User: The target is lumazine-binding protein from Rhodobacterales: MMKSVDQYSEIVATVRDYVEGMCNADAEKLRRVMHPKACSIGHFEGGLEWDDTEAFIAVVADMVENPDPDPWFRIKSIHMVGDMASVQIENYWLGMLFDDMLTLLKHNGAWMIVSKVFYQHPS

The starting nanobody, numbered sequentially along its chain, is: QVQLQESGGGLVQAGGSLRLSCAVSGIGIGLFILYWYRQAPGKQRELVAIIIGAGQAFYADSAKGRFTISRDNTKNTVYLQMDNLKPEDTAVYYCNADGTSTSYWGQGTQVTVSS

Modelled complex:
Amino acid sequence: MMKSVDQYSEIVATVRDYVEGMCNADAEKLRRVMHPKACSIGHFEGGLEWDDTEAFIAVVADMVENPDPDPWFRIKSIHMVGDMASVQIENYWLGMLFDDMLTLLKHNGAWMIVSKVFYQHPS
Amino acid sequence: QVQLQESGGGLVQAGGSLRLSCAVSGIGIGLFILYWYRQAPGKQRELVAIIIGAGQAFYADSAKGRFTISRDNTKNTVYLQMDNLKPEDTAVYYCNADGTSTSYWGQGTQVTVSS
């Protein structure tokens, strides 16, 4: 039986891989931590985005020109019940500040992001 | 260069208390996720406590209710308050800062709890 504190450490690792993947256009890292049916949802530059994982990866690949080897992010909260969790983060992506609400599910032994709803802060 | 230096370990009788400190230099700890691990002789290292940048903390079952992780960003230091100590808490305790492309570890401080 895995200890509950180790689950939080694994959730942190999933979130870090997500931020690094997004900031460095690392498609393989994003596929490892985002479920194939996950959705990235929010208003970006005033327009609604509702992308599944591959669409999100494509947007990241299109927009990230200069990888960020040390991306800035901050975990604001983690709430876990059984095999599901919610994580709120702040991060910079392409010089813009976002808050993301991430929903995670432990599936096949790994914590994976199954949804992201984001808020783009005004510049 | 980044250095983590643990202190506050020692010999204590069961039921006693110790406060461990981990002084960090070379980086600011404010946004880092900070960990305390321990390793008893002949055993694998185990995670004891986590504190995230916003101050929320999580504990191993063996530590819940007895240990408190905290941070003081102005002193660039993370703490582990250990109360109601038991002989099974005997171990070398390590702090760890994991935030970027690398993980920083201290050298460890010995805690010995006599029965």

Reply: Every structure and effect on binding here is a computational prediction, not a measurement.

User: The binder's Asp98, in CDR3, hydrogen-bonds through its backbone to target Arg16. Should I expect Asp98→Glu to leave binding intact, or change it?

Reply: Expect it to stay intact. Glu98 rests against Arg16 instead, and keeping the negative charge probably makes the swap harmless. The starting design remains the baseline.

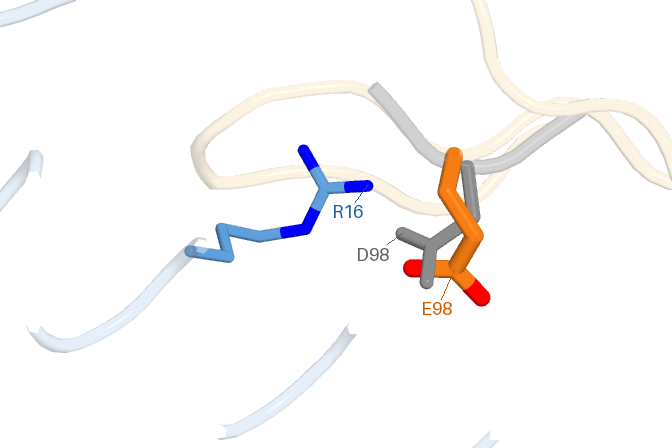
Asp98→Glu beside target Arg16, with the old side chain gray, the new one orange and target residues blue. Only one of the repeated predictions is pictured each time, with dashes for its possible hydrogen bonds; a bond that most other predictions lack is treated as absent in the text.

User: Ile33, in CDR1, touches target Val12. Does Ile33→Trp make a better binder?

Reply: No, a far worse one is predicted, with no reliable placement on the target. Tryptophan is probably too bulky here.

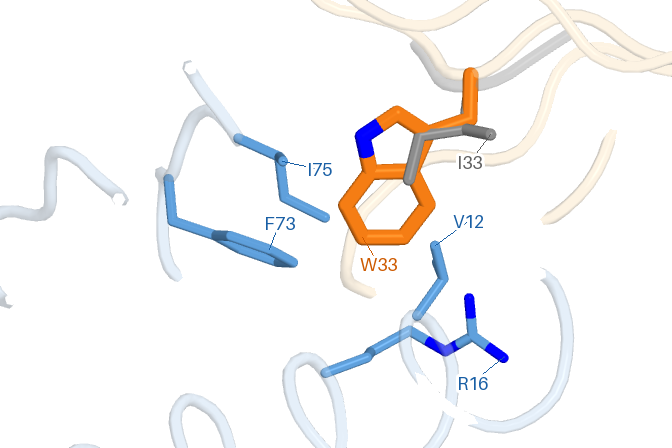
Ile33→Trp with target Val12, Arg16, Phe73 and Ile75.

User: Phe58, in CDR2, lies against target Tyr8 and Ile78. How does Phe58→Gly compare with the baseline?

Reply: It is predicted to bind far more weakly, and no convincing complex emerges. Removing the ring likely empties a hydrophobic site between the target's helix and strand.

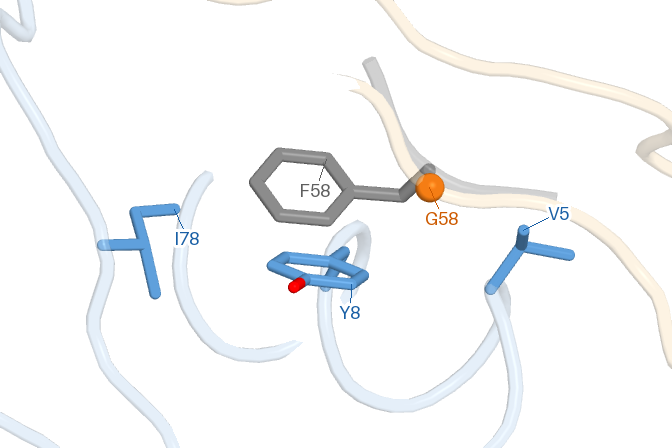
Phe58→Gly with target Val5, Tyr8 and Ile78.

User: Does Ile33→Thr, at the contact with target Val12, reduce affinity?

Reply: No, predicted affinity rises greatly, making this the baseline. Thr33 still touches Val12, while binder Ile52 reaches target Ile78 and binder Ala54 gains a backbone-to-backbone hydrogen bond with target Ile75. The smaller residue may let CDR2 settle closer to that strand.

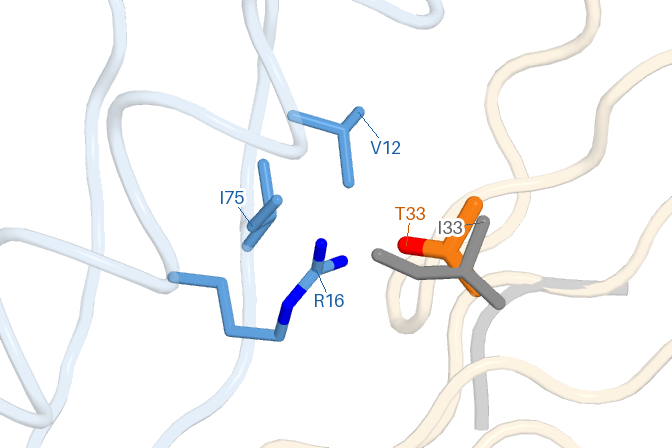
Ile33→Thr with target Val12, Arg16 and Ile75.

User: Leu31, in CDR1, rests on target Trp72 and Arg74. Does Leu31→Asn disrupt association?

Reply: No, modelled association improves, and the change joins the baseline. Asn31 keeps both contacts and hydrogen-bonds to Trp72 and the backbone of target Phe73. Its amide apparently satisfies polar groups that leucine cannot.

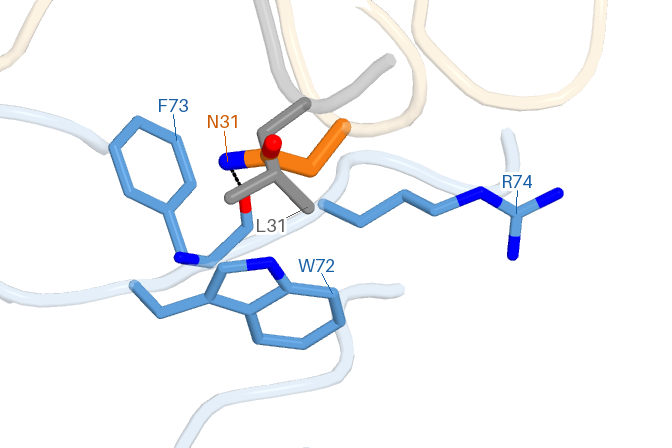
Leu31→Asn with target Trp72, Phe73 and Arg74.

User: Thr100, in CDR3, touches target Glu20 and Pro71 and hydrogen-bonds to Asp70. Should I expect Thr100→Gly to alter binding?

Reply: No, predicted binding holds about steady, so the baseline stays. Gly100 only grazes target Arg16, suggesting that threonine's contacts add little overall.

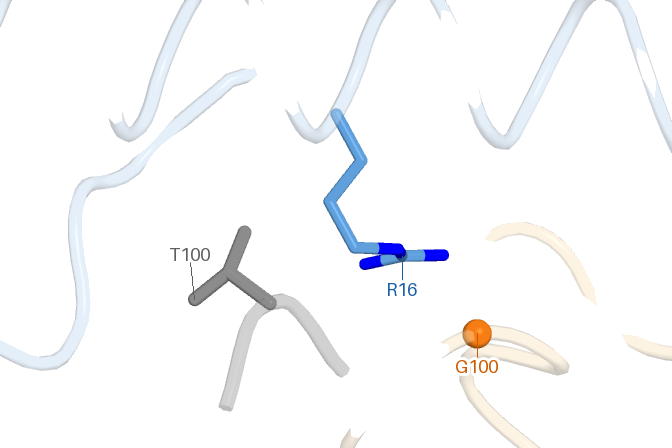
Thr100→Gly near target Arg16, with the old binder overlaid on the new pose.

User: Gly53, in CDR2, just brushes target Arg74 and Ile75. Does Gly53→Ser make a better binder?

Reply: No, it is predicted to be much the same, and glycine stays. Ser53 contacts and hydrogen-bonds to Arg74, but that bond may merely replace one with water.

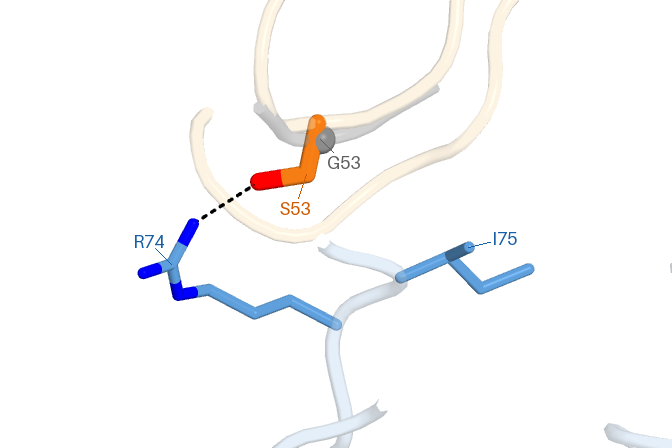
Gly53→Ser with target Arg74 and Ile75.

User: In CDR2, Gln56 hydrogen-bonds to target Ile78's backbone, and Phe58 touches target Tyr8 and Ile78. How does Gln56→Ile/Phe58→Val compare with the baseline?

Reply: Its computed binding is far weaker. Ile56 meets target Ser77 and Ile78 without the hydrogen bond, and Val58 meets target Val5 and Tyr8. Binder Ile52 trades target Ser77 for Val12, while binder Asn31 and Ala54 lose their links to target Phe73 and Lys76, respectively. The interface seems to shift, and either change could be responsible.

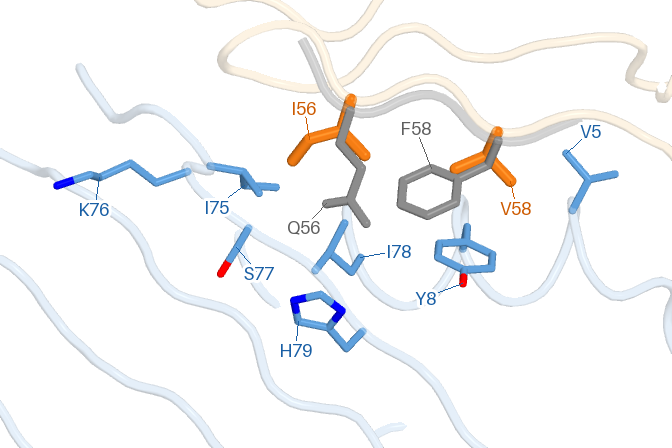
Gln56→Ile/Phe58→Val with target Val5, Tyr8 and Ile75 through His79.

User: Binder Phe58 contacts target Tyr8 and Ile78, and binder Thr100 contacts target Glu20, Asp70 and Pro71. Does Phe58→Tyr/Thr100→Met disrupt association?

Reply: Yes, severely, in the prediction. Tyr58 keeps Tyr8 but exchanges packing against Ile78 for a hydrogen bond to its backbone. Met100 loses the Asp70 bond and spreads over target Arg16, Val19, Glu20, Pro71 and Phe73. These contacts neither clearly explain the drop nor single out one change.

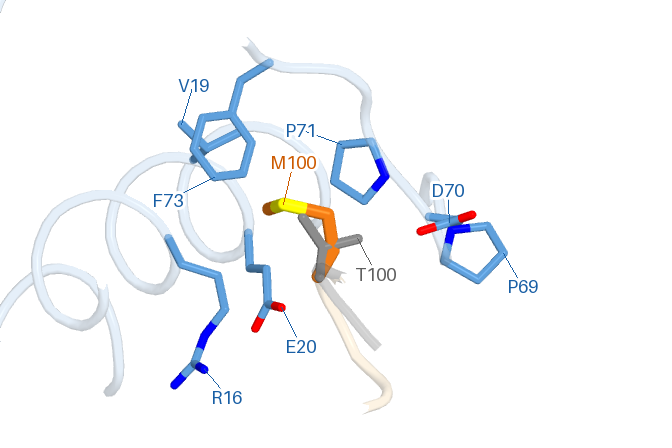
Thr100→Met with target Arg16, Val19, Glu20, Asp70, Pro71 and Phe73.

User: Does Gln56→Phe, replacing the binder's hydrogen-bond partner for target Ile78, reduce affinity?

Reply: Yes, predicted affinity falls sharply, and the binder's position becomes uncertain. A bulky ring probably cannot stand in for the amide's bond to the target backbone.

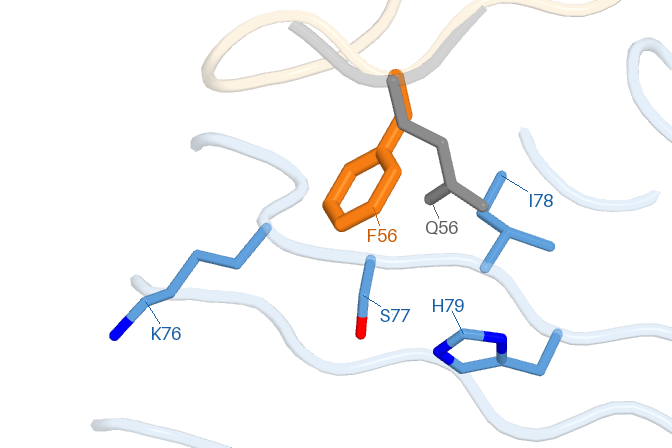
Gln56→Phe overlaid on the earlier pose, with target Lys76 through His79.

User: Binder Asn31 touches target Trp72 and Arg74, hydrogen-bonding to Trp72 and Phe73's backbone. Should I expect Asn31→Trp to leave binding intact, or change it?

Reply: Expect a change for the worse. Trp31 keeps the packing but, like leucine, makes neither hydrogen bond, which suggests those bonds matter.

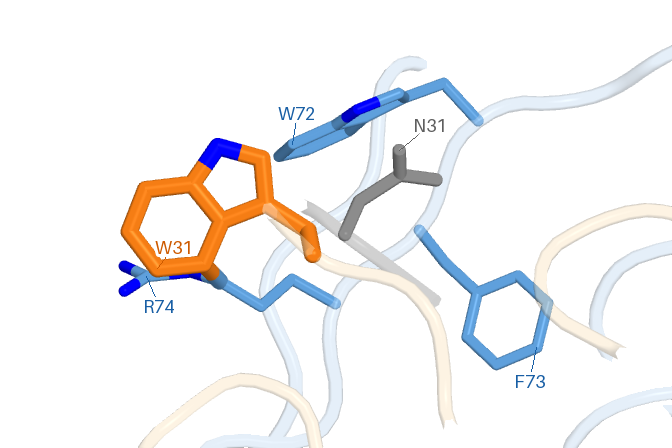
Asn31→Trp with target Trp72, Phe73 and Arg74.

User: Does Phe58→Leu, at the contact with target Tyr8 and Ile78, make a better binder?

Reply: No, a much worse one is predicted. Leu58 keeps Tyr8 but loses Ile78, though binder Ala60 now touches target Val5. Hydrophobicity alone seems insufficient without phenylalanine's shape and reach.

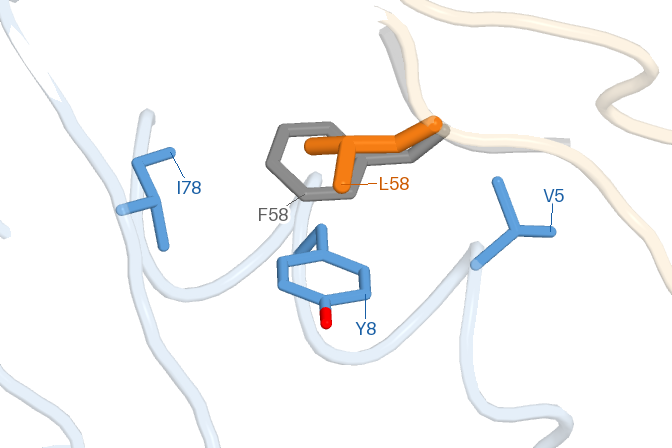
Phe58→Leu with target Val5, Tyr8 and Ile78.

User: Gly30, in CDR1, scarcely reaches target Arg74. How does Gly30→Ala compare with the baseline?

Reply: It is predicted to bind about equally, so the baseline stands. Ala30 also just skims Arg74, its methyl probably too short to add anything.

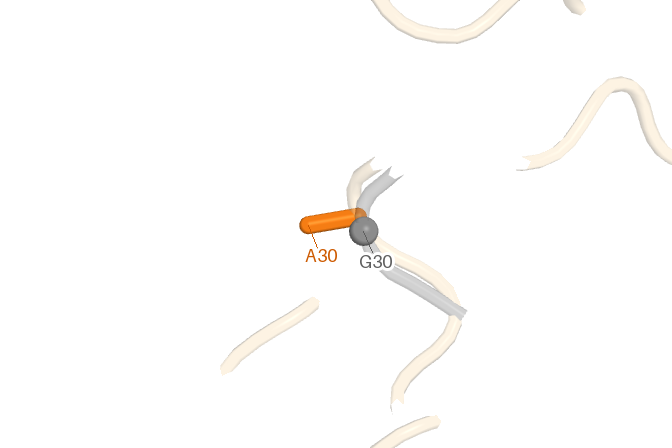
Gly30→Ala, with no target residue near enough to draw.

User: Binder Thr33 touches target Val12, and binder Gly53 lightly brushes target Arg74 and Ile75. Does Thr33→Tyr/Gly53→Asn reduce affinity?

Reply: Yes, expected affinity drops steeply, with no dependable bound arrangement. Crowding at position 33 would fit the tryptophan result, but Asn53 may contribute too.

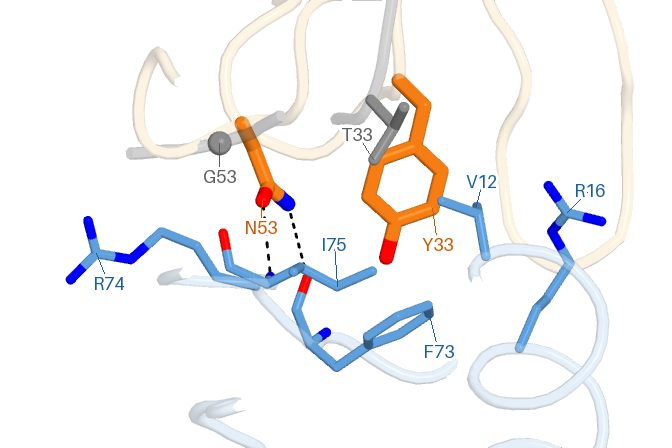
Thr33→Tyr/Gly53→Asn with target Val12, Arg16 and Phe73 through Ile75.

User: Ile52, in CDR2, sits against target Ile75, Ser77 and Ile78. Does Ile52→His disrupt association?

Reply: Yes, modelled association suffers badly, and the binder cannot be placed with confidence. A flat, polar ring likely suits this largely hydrophobic patch poorly.

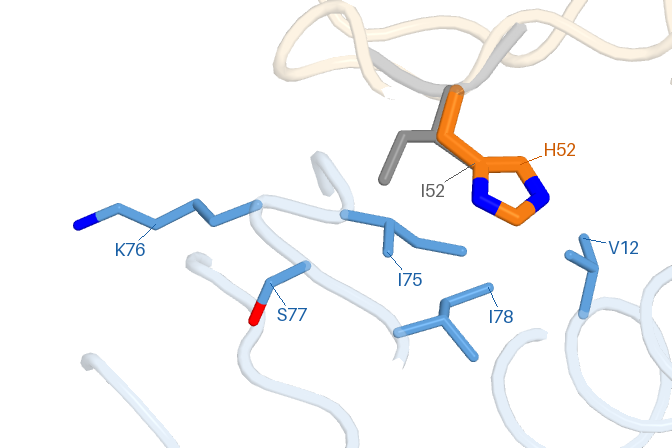
Ile52→His overlaid on the earlier pose, with target Val12 and Ile75 through Ile78.

User: In CDR1, Gly30 grazes target Arg74, and Phe32 has no consistent target contact. Should I expect Gly30→Tyr/Phe32→Arg to leave binding intact, or change it?

Reply: Expect a change for the better, giving a new baseline. Tyr30 lies against target Trp72 and Arg74, hydrogen-bonding to Arg74 through both backbone and side chain. Arg32 forms a salt bridge with target Asp70. Either or both could supply the gain.

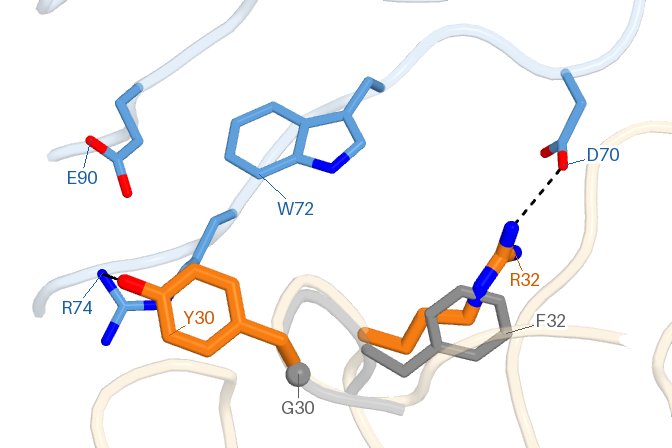
Gly30→Tyr/Phe32→Arg with target Asp70, Trp72, Arg74 and Glu90.

User: Which design comes out best overall?

Reply: Gly30→Tyr/Leu31→Asn/Phe32→Arg/Ile33→Thr, which has a confidently modelled interface and is predicted to bind far better than the start: QVQLQESGGGLVQAGGSLRLSCAVSGIGIYNRTLYWYRQAPGKQRELVAIIIGAGQAFYADSAKGRFTISRDNTKNTVYLQMDNLKPEDTAVYYCNADGTSTSYWGQGTQVTVSS

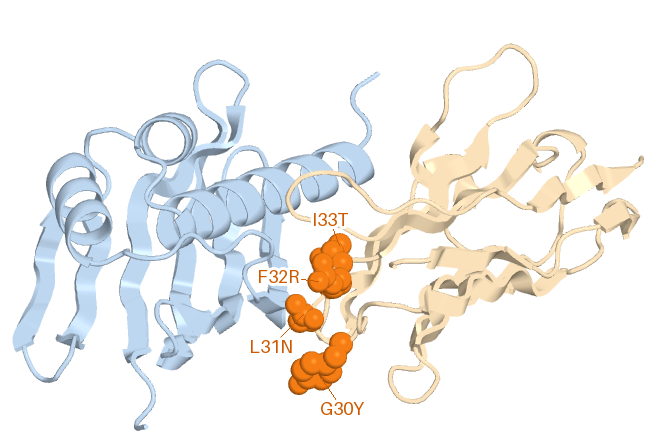
The final complex, with the target pale blue, the binder pale orange and side chains differing from the start as orange spheres.

User: What does this target want from a binder?

Reply: The predictions favor a closely fitted hydrophobic core, with binder Phe58 spanning target Tyr8 and Ile78, and binder Ile52 on the strand from Ile75 to Ile78. Binder Leu47 and Ile50 also cover the helix around target Val5, though neither is varied.

Around that core, they favor a small residue, threonine, at binder position 33, and amides at 31 and 56 that hydrogen-bond to the target backbone. Binder Tyr30 and Arg32, as a pair, extend the interface across target Trp72, Arg74 and Asp70. Binder positions 53, 98 and 100 tolerate serine, glutamate and glycine, respectively, without benefit.

The predictions argue against large aromatics at binder positions 31, 33 and 56, histidine at 52, and replacing Phe58.